The binder covers a patch of bacterial 6,7-dimethyl-8-ribityllumazine synthase that runs along an exposed helix and a neighboring strand, then continues into a cluster of loops. This surface mixes charged side chains with aliphatic and aromatic ones. The 91-residue minibinder lays two helices across it and extends its C-terminal tail toward the loops.

Target sequence: MNNVLIVHTSWYENYISQMIKVSSKILNNDFKFSIAKAPGAIELAALAKNKLSKNDFVGVIFMGIIIRGETSHYDLVTQETFRSIGSLAENYCDIAIINNVLCVENEKQLIERLEKNTKNNTNALINLIDEKSD

Starting binder sequence: NAFLRREIRRLSRQKETVLKAEVKVEGRIDRTEKRLAAARAGGPGDPAEFEAELRRLRARAVVLGRESAEVVAELEAVQALYQYLNGKEPH

All structures and binding outcomes here are predicted by computation, and none has been measured. Each variant makes substitutions in the working design, the best binder up to that point, and is compared with it.

## Variant 1: L19I/K20H

In the binder's first helix, L19 rests against target I20, while K20 only grazes target F33. With L19I/K20H the design is a better predicted binder, and it becomes the working design. I19 reaches both I20 and F33 of the target, and H20 lies against F33 and hydrogen bonds to its backbone. Fuller coverage of this hydrophobic patch probably helps, though neither substitution is tested alone.

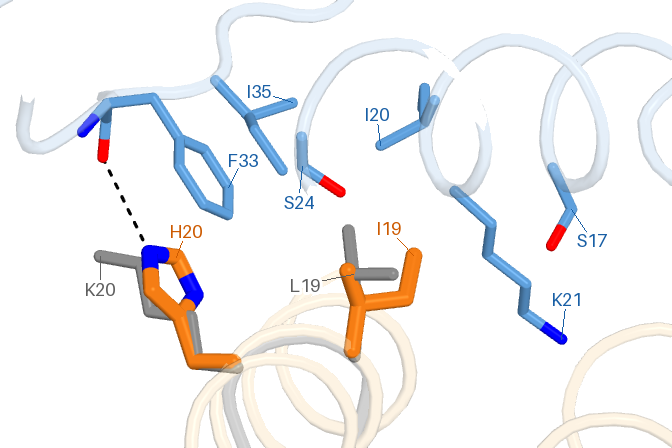
L19I/K20H near target I20, F33 and I35, with old side chains in gray, new ones in orange and target residues in blue. These views use one predicted model apiece and draw its polar contacts as dashes; only those that persist from model to model count as bonds in the text.

## Variant 2: E26S/Q83N

E26S/Q83N changes a glutamate in marginal contact with target K25 and a second-helix glutamine that leans on target W11. The result is a better predicted binder, and both substitutions are kept. S26 still only skims K25, while N83 retains the W11 contact and adds a hydrogen bond to the backbone of target S10, which binder Q79 gives up. The shorter amide may suit this loop, but the gain belongs to the pair.

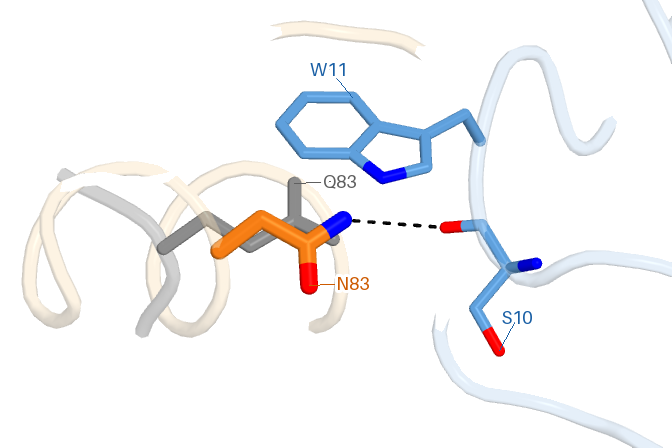
Q83N beside target S10 and W11.

## Variant 3: E16D

Binder E16 lies against I35 on the target strand, and E16D shortens it by one carbon without changing its charge. This gives a better predicted binder and is carried forward. D16 still touches I35, while binder K15 trades its salt bridge with target E13 for a hydrogen bond to target H8, and binder E22 settles against target K21. A shorter side chain may let the helix seat more comfortably.

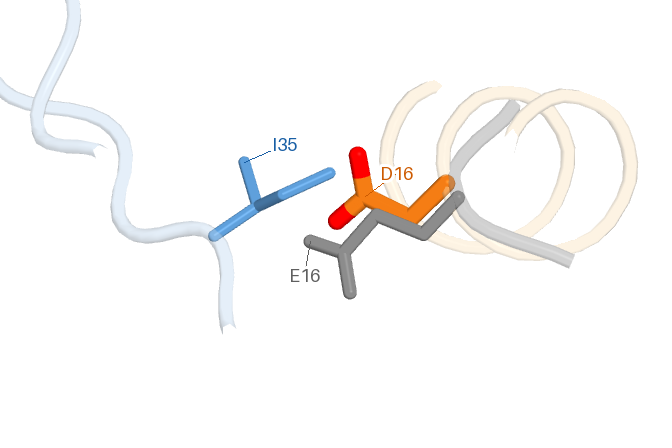
E16D next to target I35.

## Variant 4: D16L

D16L replaces the aspartate touching target I35 with a hydrophobic side chain. The variant is a far poorer predicted binder, so D16 stays. No reliable bound arrangement emerges, leaving no contacts to interpret. Although leucine seems a natural partner for isoleucine, this position may need a polar or acidic group.

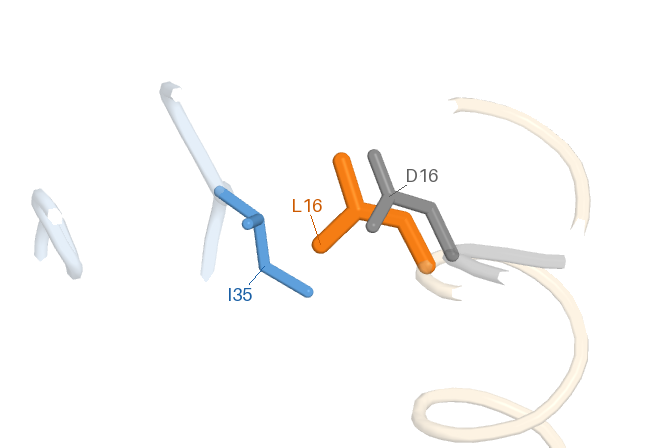
D16L near target I35, with the variant laid onto the working design's pose.

## Variant 5: H91R

The binder's last residue, H91, touches target G40 and V77 and shares a backbone-to-backbone hydrogen bond with target A41. After H91R the design is about as good a predicted binder as before, and the substitution is not adopted. R91 lies against target W11 and forms a salt bridge with target E43. These gains may be offset by the loss of the histidine's contacts and of hydrogen bonds to target K37 and S72.

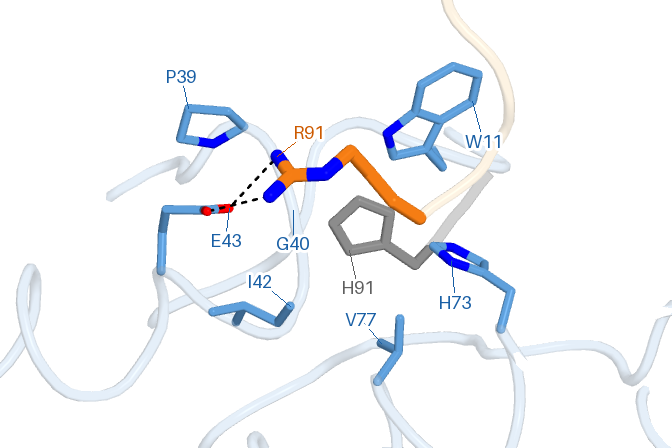
H91R among target W11, G40, E43 and V77.

## Variant 6: H91F

H91F puts a nonpolar ring in place of the same histidine, next to target G40, A41 and V77. It yields a better predicted binder and the new working design. F91 keeps the backbone bond to A41 and nestles against target I42, I66 and V77. Burying a phenyl ring among these aliphatic side chains is the likely benefit.

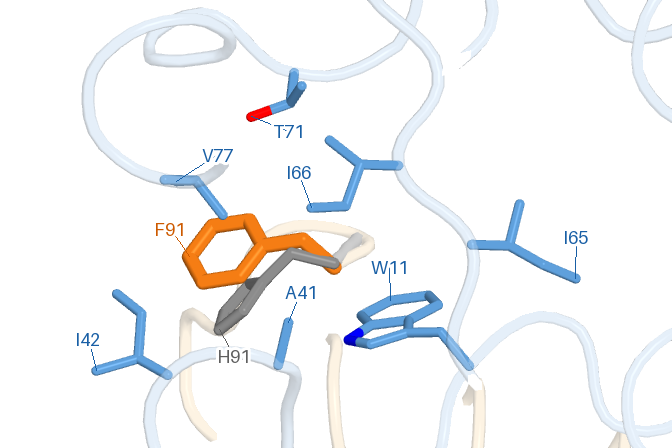
H91F with target A41, I42, I66 and V77.

## Variant 7: V72T/F91Y

V72T/F91Y introduces hydroxyls at two sites: binder V72 contacts target E13, N14 and S17, and F91 sits among target I42, I66 and V77. The pair makes a poorer predicted binder and is dropped. T72 hydrogen bonds to S17 and Y91 to target E43, but the ring loses I66, and bonds to target S10 and W11 disappear. The new hydrogen bonds may not repay the cost of taking polar groups out of water, though either substitution could be responsible.

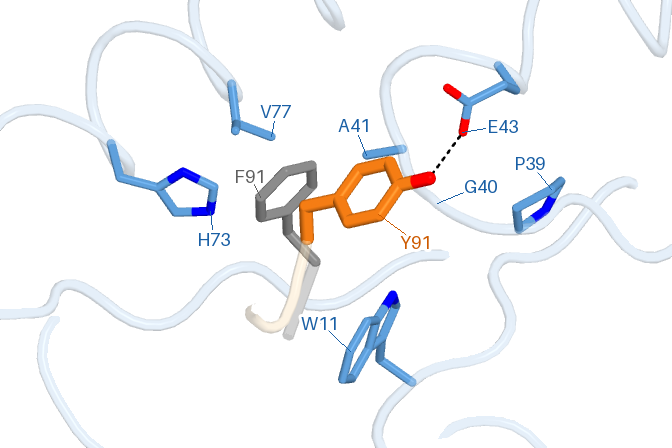
F91Y among target W11, A41, E43 and V77.

## Variant 8: E22K/S68N

Target K21 is held by a salt bridge from binder E22 and a hydrogen bond from binder S68, and E22K/S68N alters both. A much poorer predicted binder results, and neither substitution is kept. The binder cannot be placed with confidence. Facing K21 with another positive charge is a plausible cause, but S68N may also contribute.

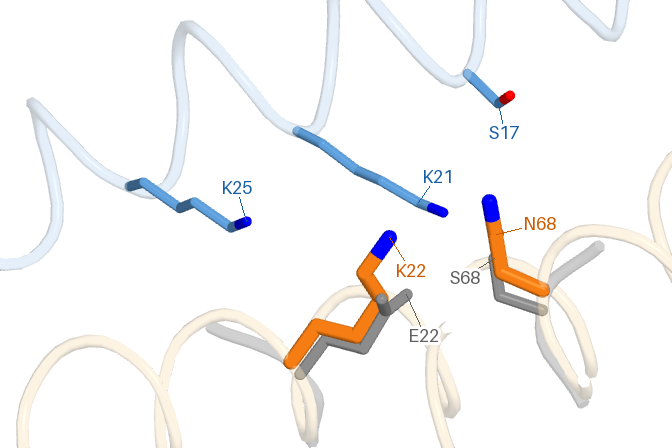
E22K/S68N overlaid on the working design's pose, near target S17, K21 and K25.

## Variant 9: V23Y/L75Y

Binder V23 fits against target S24, K25, N28 and F33, and L75 rests on target E13. With V23Y/L75Y the design is a far poorer predicted binder and is set aside. There is no dependable model of the complex. One or both tyrosines may be too bulky, especially in the closely surrounded space of the valine.

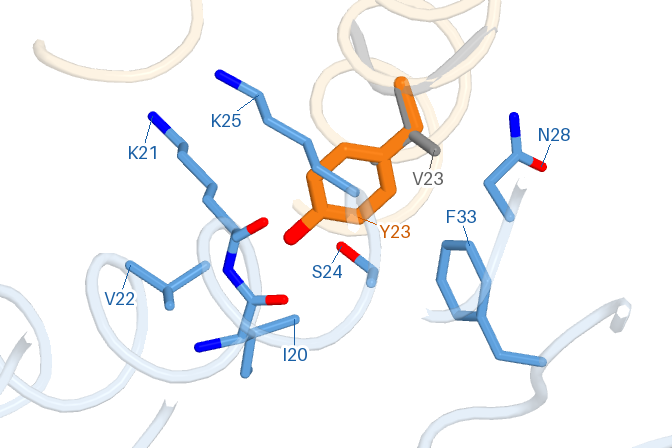
V23Y superimposed on the working design's pose, among target S24, K25, N28 and F33.

## Variant 10: Q79M

Binder Q79 touches target S10 and hydrogen bonds to target K37, and Q79M makes it nonpolar at a similar size. This is a much poorer predicted binder, so the glutamine remains. M79 still touches S10 but loses the bond to K37, and the bonds from binder N83 and E89 to target S10 and W11 also go. The amide probably helps hold this polar network in place.

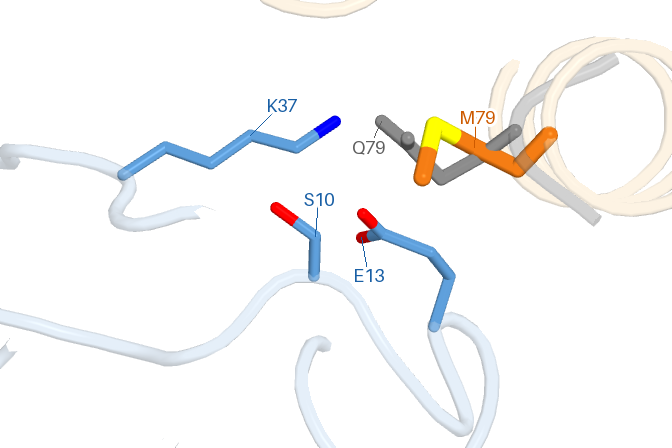
Q79M with target S10, E13 and K37.

## Variant 11: E22Y

E22Y exchanges the glutamate that lies along target K21 and pairs with its charge for a neutral aromatic residue. The variant is discarded as a far poorer predicted binder. Its position on the target is uncertain. Since binder S68 is unchanged here, the result suggests that the salt bridge matters, although the ring's bulk could also interfere.

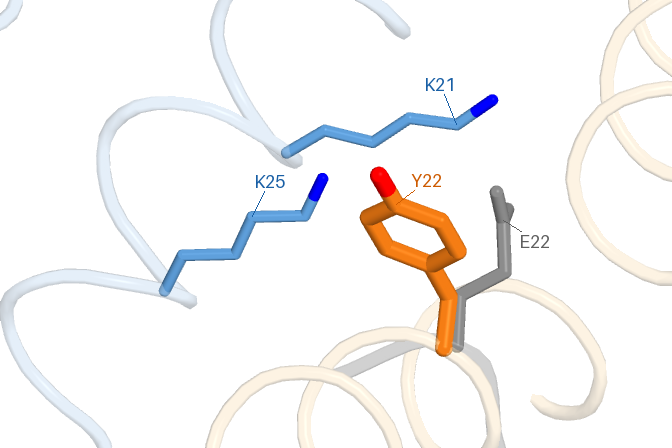
E22Y placed on the working design's pose, beside target K21 and K25.

## Variant 12: S12Y/E89Q

Binder S12 hydrogen bonds to target K37, while E89 bonds to target S72 and H73 and, through its backbone, to target W11. S12Y/E89Q produces a much poorer predicted binder and is not retained. The new tyrosine lies against K37 and bonds instead to the backbone of target I35, which binder D16 no longer touches. Q89 loses the bond to H73. Crowding at the strand, loss of the tail's acidic side chain, or both may explain the drop.

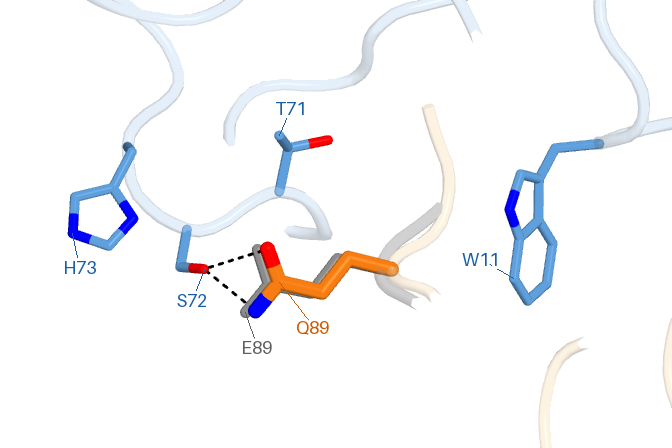
E89Q near target W11, T71, S72 and H73.

## Variant 13: V72S/E89H

V72S/E89H replaces the valine that contacts target E13, N14 and S17 and the glutamate bonded to target S72 and H73. The design is a far poorer predicted binder, and the working design stands. The new serine hydrogen bonds to S17 but gives up the valine's packing, and H89 keeps only the backbone bond to target W11. Both losses could matter, and their effects cannot be separated.

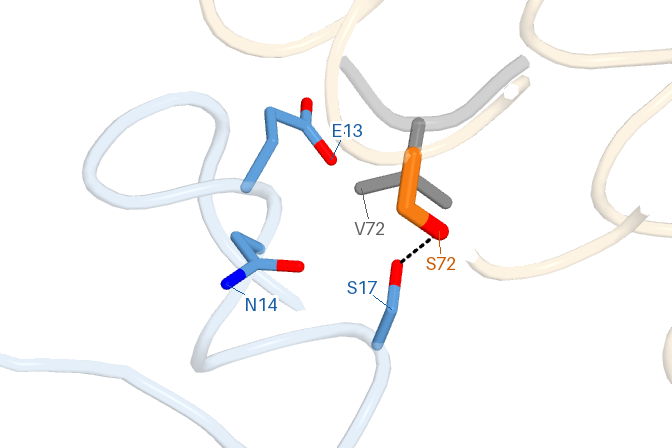
V72S facing target E13, N14 and S17.

## Variant 14: S26D/F91H

Binder S26 now rests on target K25, and F91 contacts target A41, I42, I66 and V77. S26D/F91H gives a poorer predicted binder and is left behind. D26 makes little contact with K25 despite their opposite charges, and H91 leaves the hydrophobic pocket to brush target H73. Vacating the pocket is a likely cause, consistent with the single substitution in variant 6.

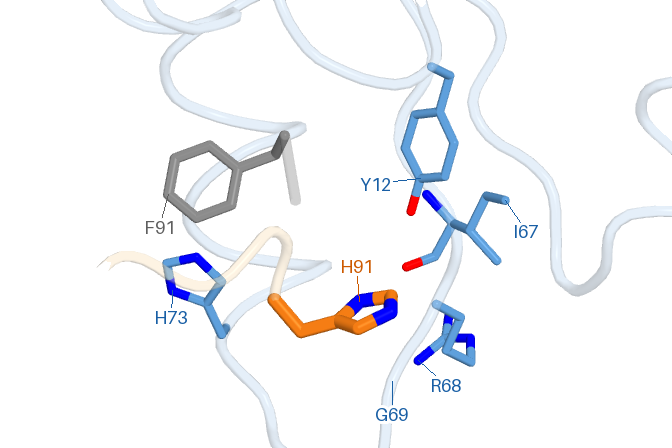
F91H near target Y12, R68 and H73, with the old binder laid onto the new pose.

## Variant 15: D16W

D16W puts the largest side chain where the binder's aspartate meets target I35. It makes a much poorer predicted binder, and D16 is kept. The prediction settles on no trustworthy complex. Together with the glutamate and leucine results, this suggests that the position suits a short acidic residue better than a hydrophobic one.

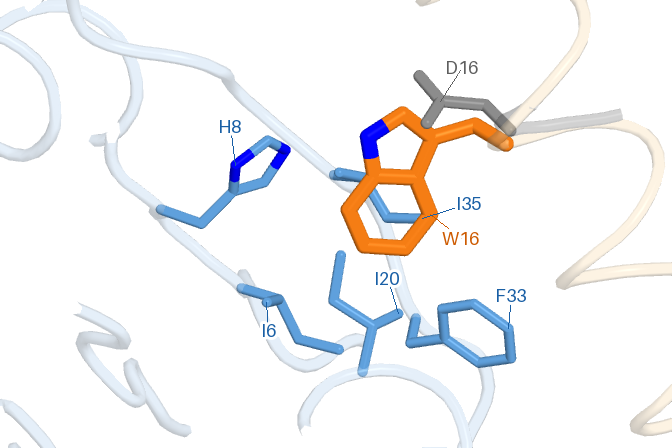
D16W overlaid on the working design's pose, near target H8, I20, F33 and I35.

## Variant 16: V72Q/P90M

Binder V72 sits against target E13, N14 and S17, and P90 against target W11, Y12 and E70. With V72Q/P90M the design is a far poorer predicted binder, and both substitutions are dropped. No reliable placement is available to explain why. Glutamine may be too long for the valine's site, or the tail may need the rigidity of proline.

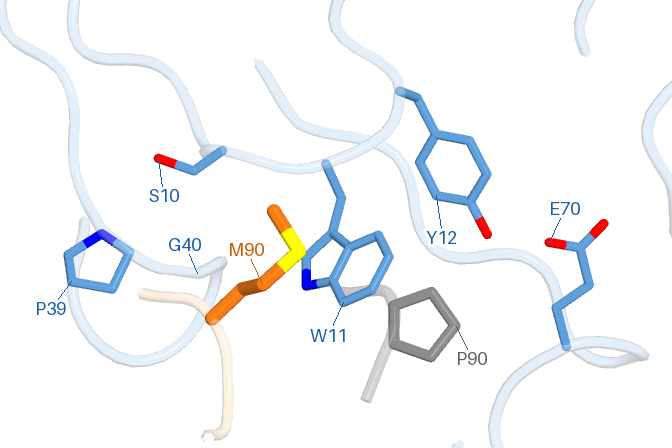
P90M superimposed on the working design's pose, near target W11, Y12 and E70.

## What the target wants from a binder

The best design is variant 6, which carries E16D/L19I/K20H/E26S/Q83N/H91F. It is a far better predicted binder than the start, and its interface is modelled with confidence.

Final binder sequence: NAFLRREIRRLSRQKDTVIHAEVKVSGRIDRTEKRLAAARAGGPGDPAEFEAELRRLRARAVVLGRESAEVVAELEAVQALYNYLNGKEPF

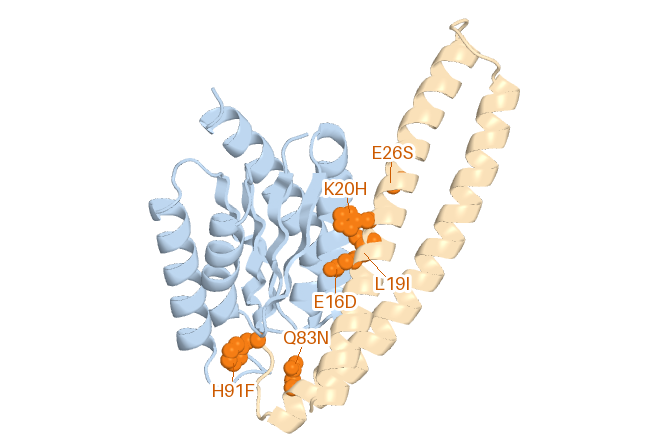
The whole final complex, with the target in pale blue, the binder in pale orange and side chains that differ from the start as orange spheres.

On the binder's first helix, the predictions favor a short acidic residue at 16 beside target I35 and a glutamate at 22 to pair with target K21. I19 and H20, tested together, cover target I20 and F33, and a compact valine fits at 23. On the second helix, they favor a glutamine at 79 that bonds to target K37 and, on evidence from paired substitutions only, a small nonpolar residue at 72 and asparagine at 83. In the tail, the preferred arrangement has P90 against target W11 and Y12, E89 bonded to target S72 and H73, and phenylalanine at 91 among target I42, I66 and V77.

The predictions argue most directly against hydrophobic residues at 16, tyrosine at 22 and methionine at 79. Paired substitutions also caution against a positive charge at 22, large rings at 12, 23 or 75, polar residues at 72, and replacing E89 or P90.